Student: Which surface of the target, a putative bacterial pterin-4-alpha-carbinolamine dehydratase, does this minibinder cover?

The target sequence is: MIELSSKQCTESPGDGSALGQDETEELLSSLEPRWQLGEERKSISFTFTFDNYYQTMAFVNVVAQIAHQQNHHPELLISYRQCNIRYSTHSVGGLSVNDFICAAKINIAQKL

The starting binder is: SPDEVRVSKKLPHGGGFTPYLKPEDFVWFAEDHGIPYTDEIVDRVIAESRKFVENTEFPDNPVESYEILKEFVLKKLRQ

Co-folded model of the target and the binder:
């Protein structure tokens, strides 16, 4: 399987409908295990925790850059030492492959 | 949460960000900057920060928005 992090988001993911349960579980299993599936399988989220404010803000800038490059933006909930990232795809009313691509890119960027 | 201070911004092209402060974040601001505090001081600054957010227009940049909120909090903690 090609690494999700090496793929690029597209404007019309799949056939325009949200991912089904089997597809969602398969893609989720390829992500870092702490990504959480939201209610009704409509979103995925992860909370990153940092030692200090500087590290938190530097990470927020990285996420913002990835979202810009992919033209696919999350909802960010940002506290002093935490950043919660929630991805969903409004146009399909749930999850698309783009959500998982961006999640994978964020995890790779955090490791570097 | 009723004890949080939140700034909620929607981006023009989708998504958004919500800088927020939990009560413990106010303590961390004080400690990180060597500012003495009490529970009463923290409660006052939380209330003042909530009013500040309600009356302030924040930029579409999450780091800049958080910095604006942070500087207000530090100013009030030092009073």
């Amino acid at each position: 399987m090609i690494e999700l992090s090496s793929k690029q988001c597209t404007e019309s993911p799949g056939d325009g409908s949200a991912l089904g349960q089997d597809e969602t579980e398969e893609l989720l299993s390829s992500l870092e295990p702490r990504w959480q599936l939201g209610e009704e399988r409509k979103s995925i989220s992860f909370t990153f925790t940092f030692d200090n404010y500087y590290q938190t803000m530097a990470f927020v800038n990285v996420v913002a850059q990835i979202a810009h490059q992919q033209n696919h933006h999350p909802e960010l909930l940002i506290s002093y030492r935490q950043c919660n990232i929630r991805y969903s795809t409004h146009s399909v009313g749930g999850l698309s492959v783009n959500d998982f691509i961006c999640a994978a890119k964020i995890n790779i960027a955090q490791k570097l | 949460s009723p004890d949080e201070v939140r700034v909620s911004k929607k981006l023009p092209h989708g998504g958004g960000f919500t800088p927020y402060l939990k009560p413990e974040d106010f303590v961390w601001f004080a400690e990180d900057h060597g500012i003495p505090y009490t529970d009463e001081i923290v409660d006052r600054v939380i209330a003042e920060s909530r009013k500040f957010v309600e009356n302030t227009e924040f930029p579409d940049n999450p780091v800049e928005s958080y910095e604006i909120l942070k500087e207000f909090v530090l100013k009030k903690l030092r009073q």

Tutor: It covers a strand, the flanking loops and a helical patch. The binder's second strand pairs with the target's backbone from Pro74 to Ile78, its first helix meets the target's Tyr80 and Arg81, and its third helix lies across the target's Tyr53, Met57, Val60 and Asn61. All structures and outcomes here are computed from models of the interface rather than measured.

Student: What happens in the trial of binder Gly16 to Leu?

Tutor: Predicted binding is weaker. This second-strand residue keeps its backbone hydrogen bonds to target Pro74 and Leu76 and now touches target Glu75, while binder His13 reaches target His73. These added contacts don't explain the decline.

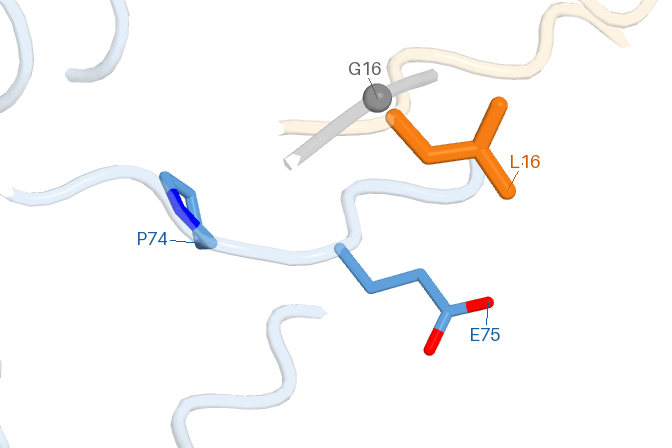
Binder Gly16 to Leu, with the old residue gray, the new one orange, and target Pro74 and Glu75 blue. Each close-up shows one of several predicted models, with close polar atoms joined by dashes; only those that persist from model to model count as bonds in the text.

Student: And Lys22 to Met, in a binder loop?

Tutor: Predicted binding is much weaker. Lysine only grazes target Gln82, yet the methionine variant cannot be placed reliably on the target. The loop may need a charged or polar side chain here.

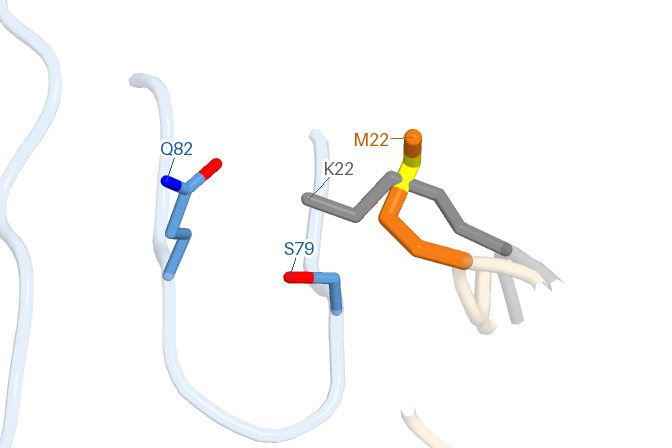
Binder Lys22 to Met, laid onto the parent's pose beside target Ser79 and Gln82.

Student: What about Val63 to Gln, in the binder's third helix?

Tutor: It makes predicted binding far weaker. Valine rests against target Met57, Val60 and Asn61, whereas glutamine yields no dependable complex. A longer, polar side chain probably suits this largely hydrophobic patch poorly.

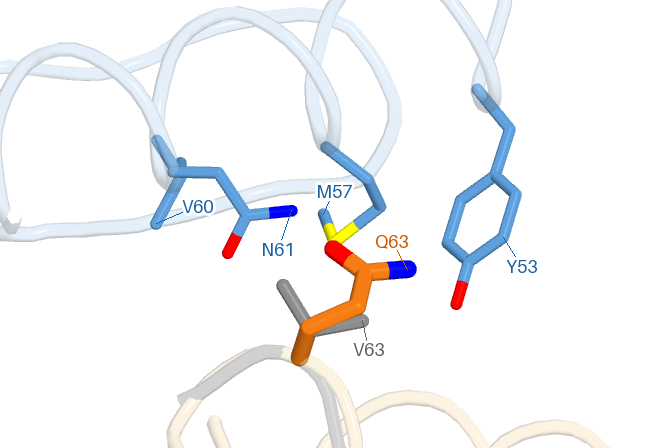
Binder Val63 to Gln, overlaid on the parent's pose with target Tyr53, Met57, Val60 and Asn61.

Student: How does binder Thr18 to Asp fare?

Tutor: Much weaker binding is predicted. Threonine sits mid-strand, making backbone hydrogen bonds to target Leu76 and Ile78 and touching Leu77. With aspartate, the binder's placement is uncertain. Aspartate generally favors strands less, and its charge is probably unwelcome beside a leucine.

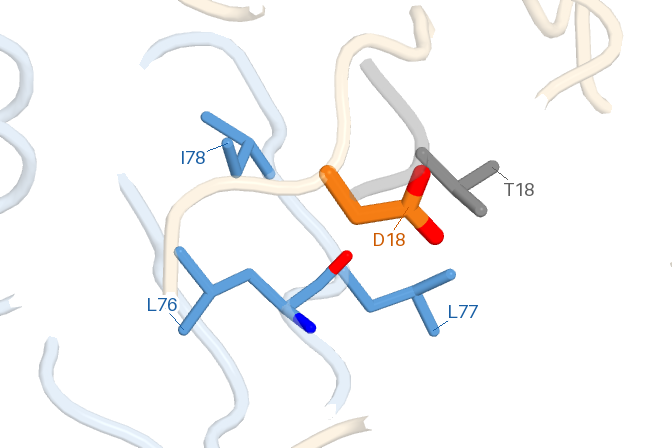
Binder Thr18 to Asp, overlaid on the parent's pose with target Leu76, Leu77 and Ile78.

Student: In the binder's first helix, what does Asp25 to Glu do?

Tutor: Predicted binding weakens sharply. Aspartate lies against target Tyr80, and glutamate leaves no trustworthy arrangement to inspect. Since the charge is unchanged, the extra length may be the problem.

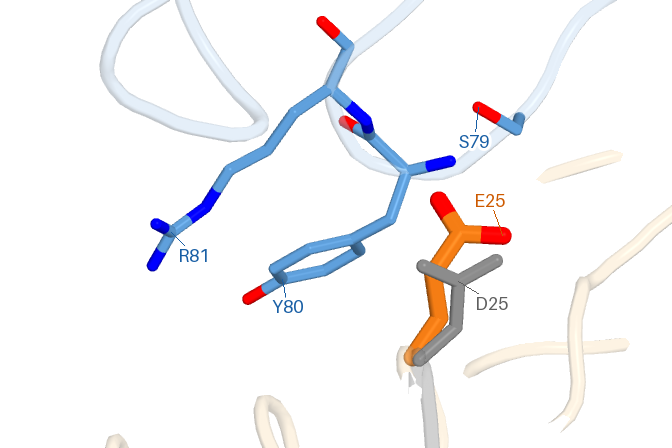
Binder Asp25 to Glu, laid onto the parent's pose near target Ser79, Tyr80 and Arg81.

Student: And the same Asp25 to Arg?

Tutor: Again, predicted binding is far weaker. The model cannot settle the binder, so the fate of the contact with target Tyr80 is unknown. Arginine reverses the charge, but what it shares with glutamate is being larger than aspartate.

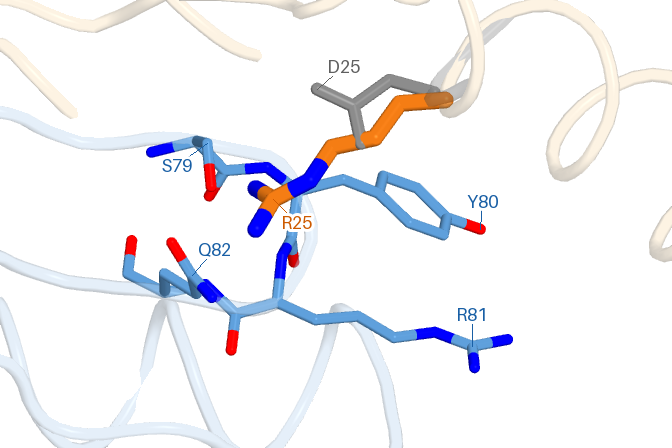
Binder Asp25 to Arg, laid onto the parent's pose near target Ser79, Tyr80, Arg81 and Gln82.

Student: What comes of Phe29 to Met, in that same binder helix?

Tutor: Predicted binding is much stronger, and this variant becomes the parent sequence. Both side chains touch target Tyr80, but now binder Tyr66 and Lys70 pack against it too. Replacing a rigid ring with a flexible hydrophobic chain may let the two helices close around that tyrosine.

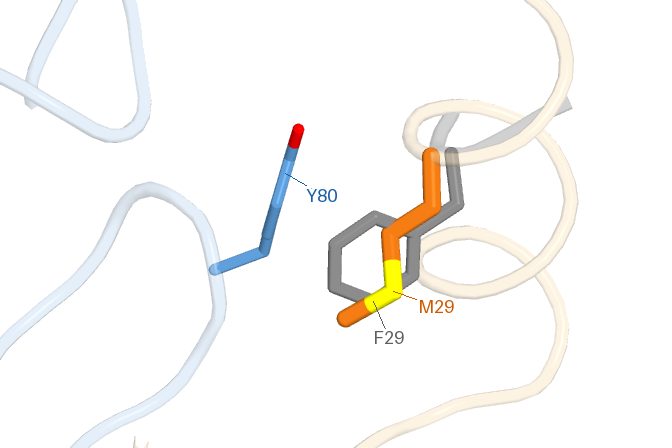
Binder Phe29 to Met beside target Tyr80.

Student: What about Leu11 to Ile, in the binder's first strand?

Tutor: The substitution gives weaker predicted binding. In the new parent, leucine has no consistent target contact, while isoleucine touches target His73. That gain doesn't account for the outcome.

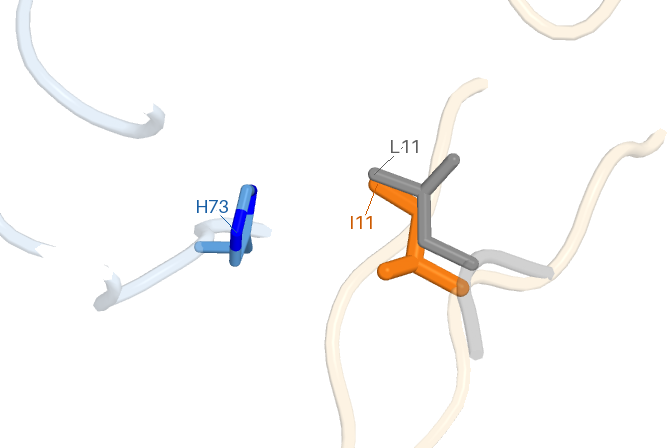
Binder Leu11 to Ile beside target His73.

Student: How does the trial of binder Asp25 to Trp turn out?

Tutor: Predicted binding is much weaker. Aspartate still meets target Tyr80 in the parent, but tryptophan gives no reliable placement. Acidic, basic and aromatic replacements all fare poorly, suggesting that this position needs a short side chain.

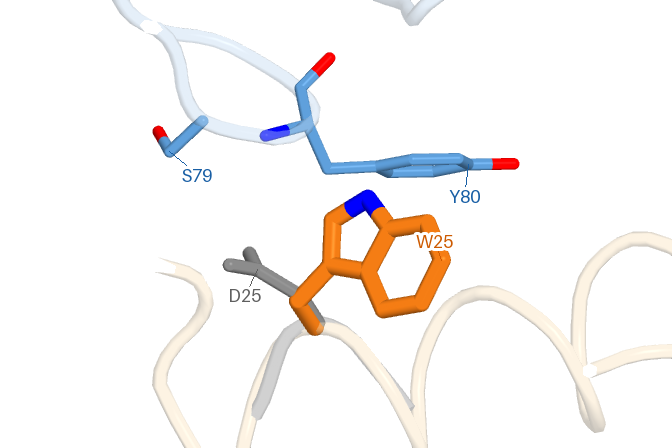
Binder Asp25 to Trp, overlaid on the parent's pose with target Ser79 and Tyr80.

Student: And binder Trp28 to Met, one helical turn along?

Tutor: Predicted binding is essentially unchanged, and the parent sequence keeps tryptophan. Either residue lies against target Tyr80 and Arg81, so the large ring seems dispensable for covering them.

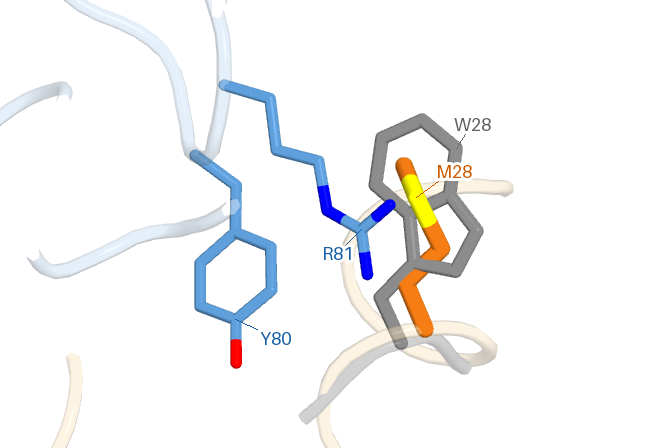
Binder Trp28 to Met beside target Tyr80 and Arg81.

Student: In the binder's second strand, what does Phe17 to Ile do?

Tutor: It leaves predicted binding far weaker. Phenylalanine only brushes target Glu75, Leu76 and Ile78, whereas isoleucine packs against Leu76. Binder Lys22 gains a hydrogen bond to target Gln82, and binder Val63 loses target Asn61. Those exchanges hardly explain so large a drop.

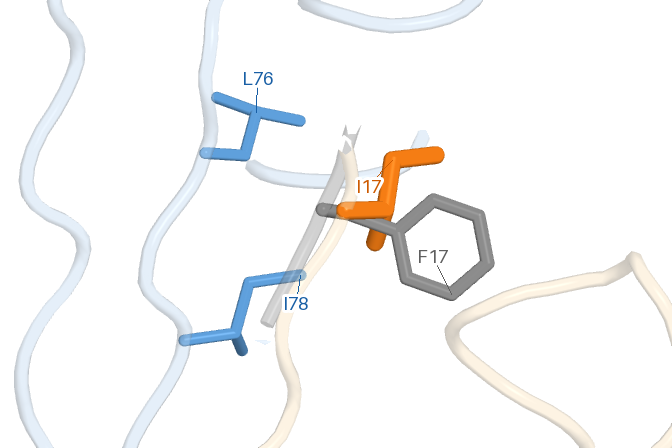
Binder Phe17 to Ile beside target Leu76 and Ile78.

Student: And Phe17 to Leu instead?

Tutor: Predicted binding is much weaker here too. Leucine just skims target Leu76 and Ile78, and binder Tyr66 and Lys70 stop packing against target Tyr80. Both replacements are smaller and nonaromatic, so the ring may support the binder's own shape.

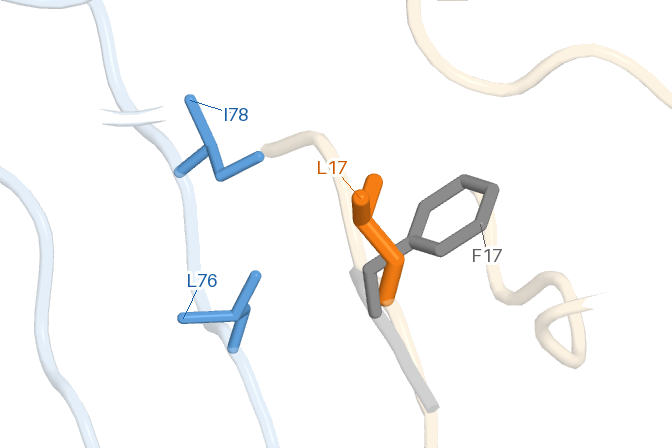
Binder Phe17 to Leu beside target Leu76 and Ile78.

Student: What happens with Arg6 to Pro, in the binder's first strand?

Tutor: Far weaker binding is predicted. Arginine's faint contact with target Leu77 disappears, although binder Lys22 gains a hydrogen bond to target Gln82. Proline lacks a backbone amide hydrogen and may distort the binder's sheet.

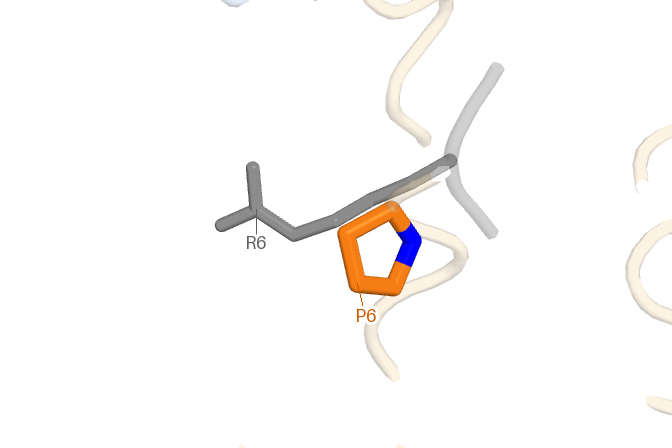
Binder Arg6 to Pro, with the old binder laid onto the new pose.

Student: What about binder Thr18 to Trp?

Tutor: Predicted binding becomes much weaker. The backbone bonds to target Leu76 and Ile78 survive, but the side chain trades target Leu77 for Glu75. Together with the aspartate trial, this suggests a preference for a compact, beta-branched residue against Leu77.

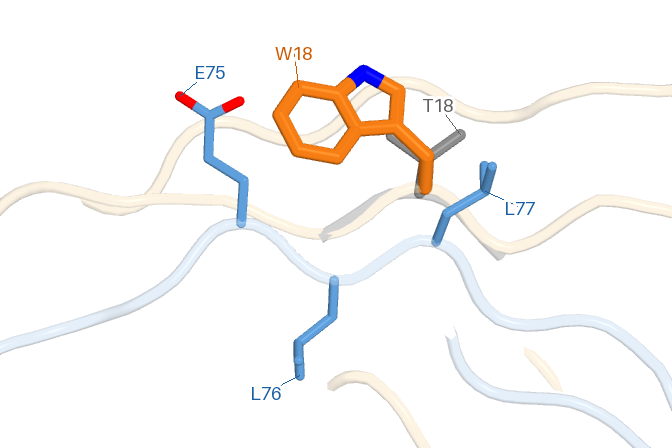
Binder Thr18 to Trp beside target Glu75, Leu76 and Leu77.

Student: How does binder Val63 to Arg compare with the parent sequence?

Tutor: Its predicted binding is far weaker. Valine's fit against target Met57, Val60 and Asn61 gives way to an uncertain complex. Like glutamine, arginine is probably too long and polar for this patch.

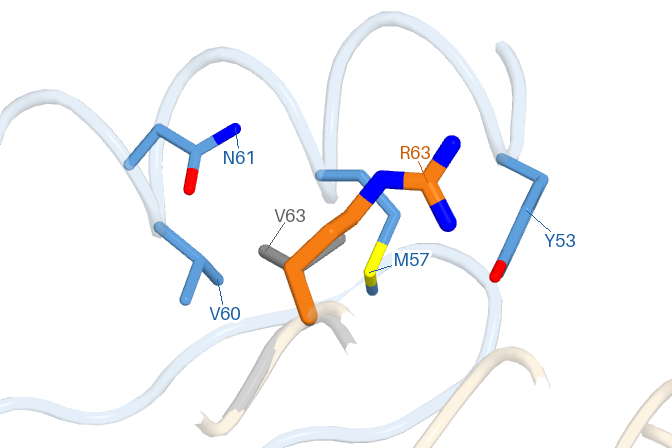
Binder Val63 to Arg, overlaid on the parent's pose with target Tyr53, Met57, Val60 and Asn61.

Student: And Tyr20 to Leu, in the binder's second strand?

Tutor: Predicted binding is stronger, so this substitution joins the parent sequence. Leucine still touches target Leu77 and Ser79 and keeps the backbone bond to Ile78, though it no longer packs against that residue. Binder Lys22 gains a hydrogen bond to target Gln82, while binder Val63 loses target Asn61. Both shifts also accompany Phe17 to Ile, so they cannot explain the gain alone. Leucine may simply fit this spot better.

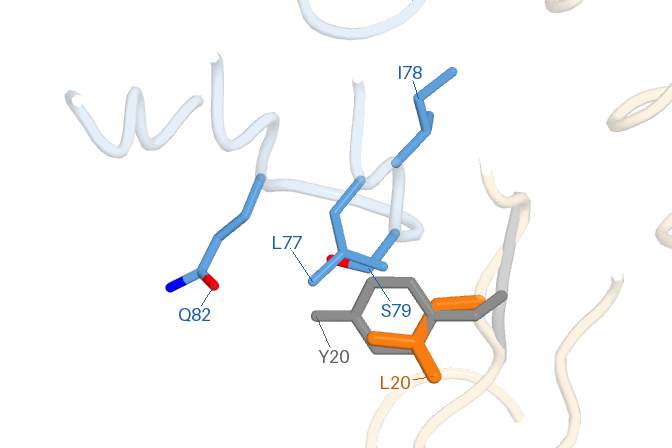
Binder Tyr20 to Leu beside target Leu77, Ile78, Ser79 and Gln82.

Student: Which design ranks best overall?

Tutor: The one carrying Phe29 to Met and Tyr20 to Leu, with much stronger predicted binding than the start and a confidently modelled interface.

Its sequence is: SPDEVRVSKKLPHGGGFTPLLKPEDFVWMAEDHGIPYTDEIVDRVIAESRKFVENTEFPDNPVESYEILKEFVLKKLRQ

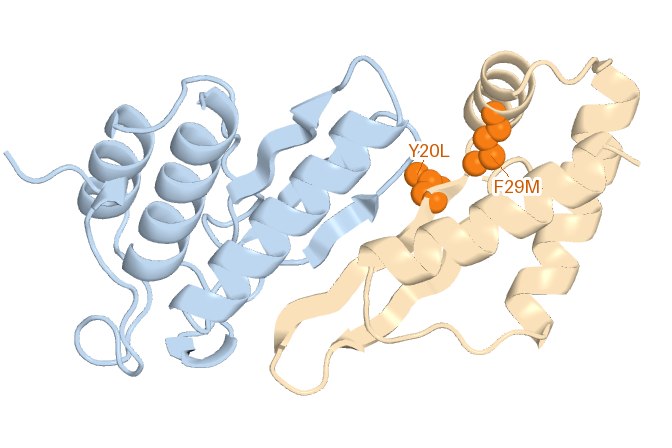
The whole final complex, with the target pale blue, the binder pale orange, and binder Leu20 and Met29 as orange spheres.

Student: So what does this target want from a binder?

Tutor: The predictions favor a strand paired with the target's backbone through binder Gly16, Thr18 and Leu20, with compact threonine and aliphatic leucine against target Leu77. They also favor keeping the binder's aromatic Phe17 and its polar Lys22, which reaches target Gln82.

Around target Tyr80, they favor the binder's short Asp25 and flexible, hydrophobic Met29, with tryptophan or methionine at position 28. Binder Asp32 hydrogen bonds to that tyrosine and forms a salt bridge with target Arg81. On the helical patch, small, hydrophobic binder Val63 is preferred against target Met57 and Val60. Binder Pro62, Tyr66, Glu67 and Lys70 complete that cover, though they, like Asp32, are untested by substitution.

The predictions argue against larger residues at binder positions 16 and 25, long polar ones at 63, acidic or bulky ones at 18, isoleucine at 11 and proline at 6. They favor side chains that fit the site and suit the binder's fold over ones that merely add a contact.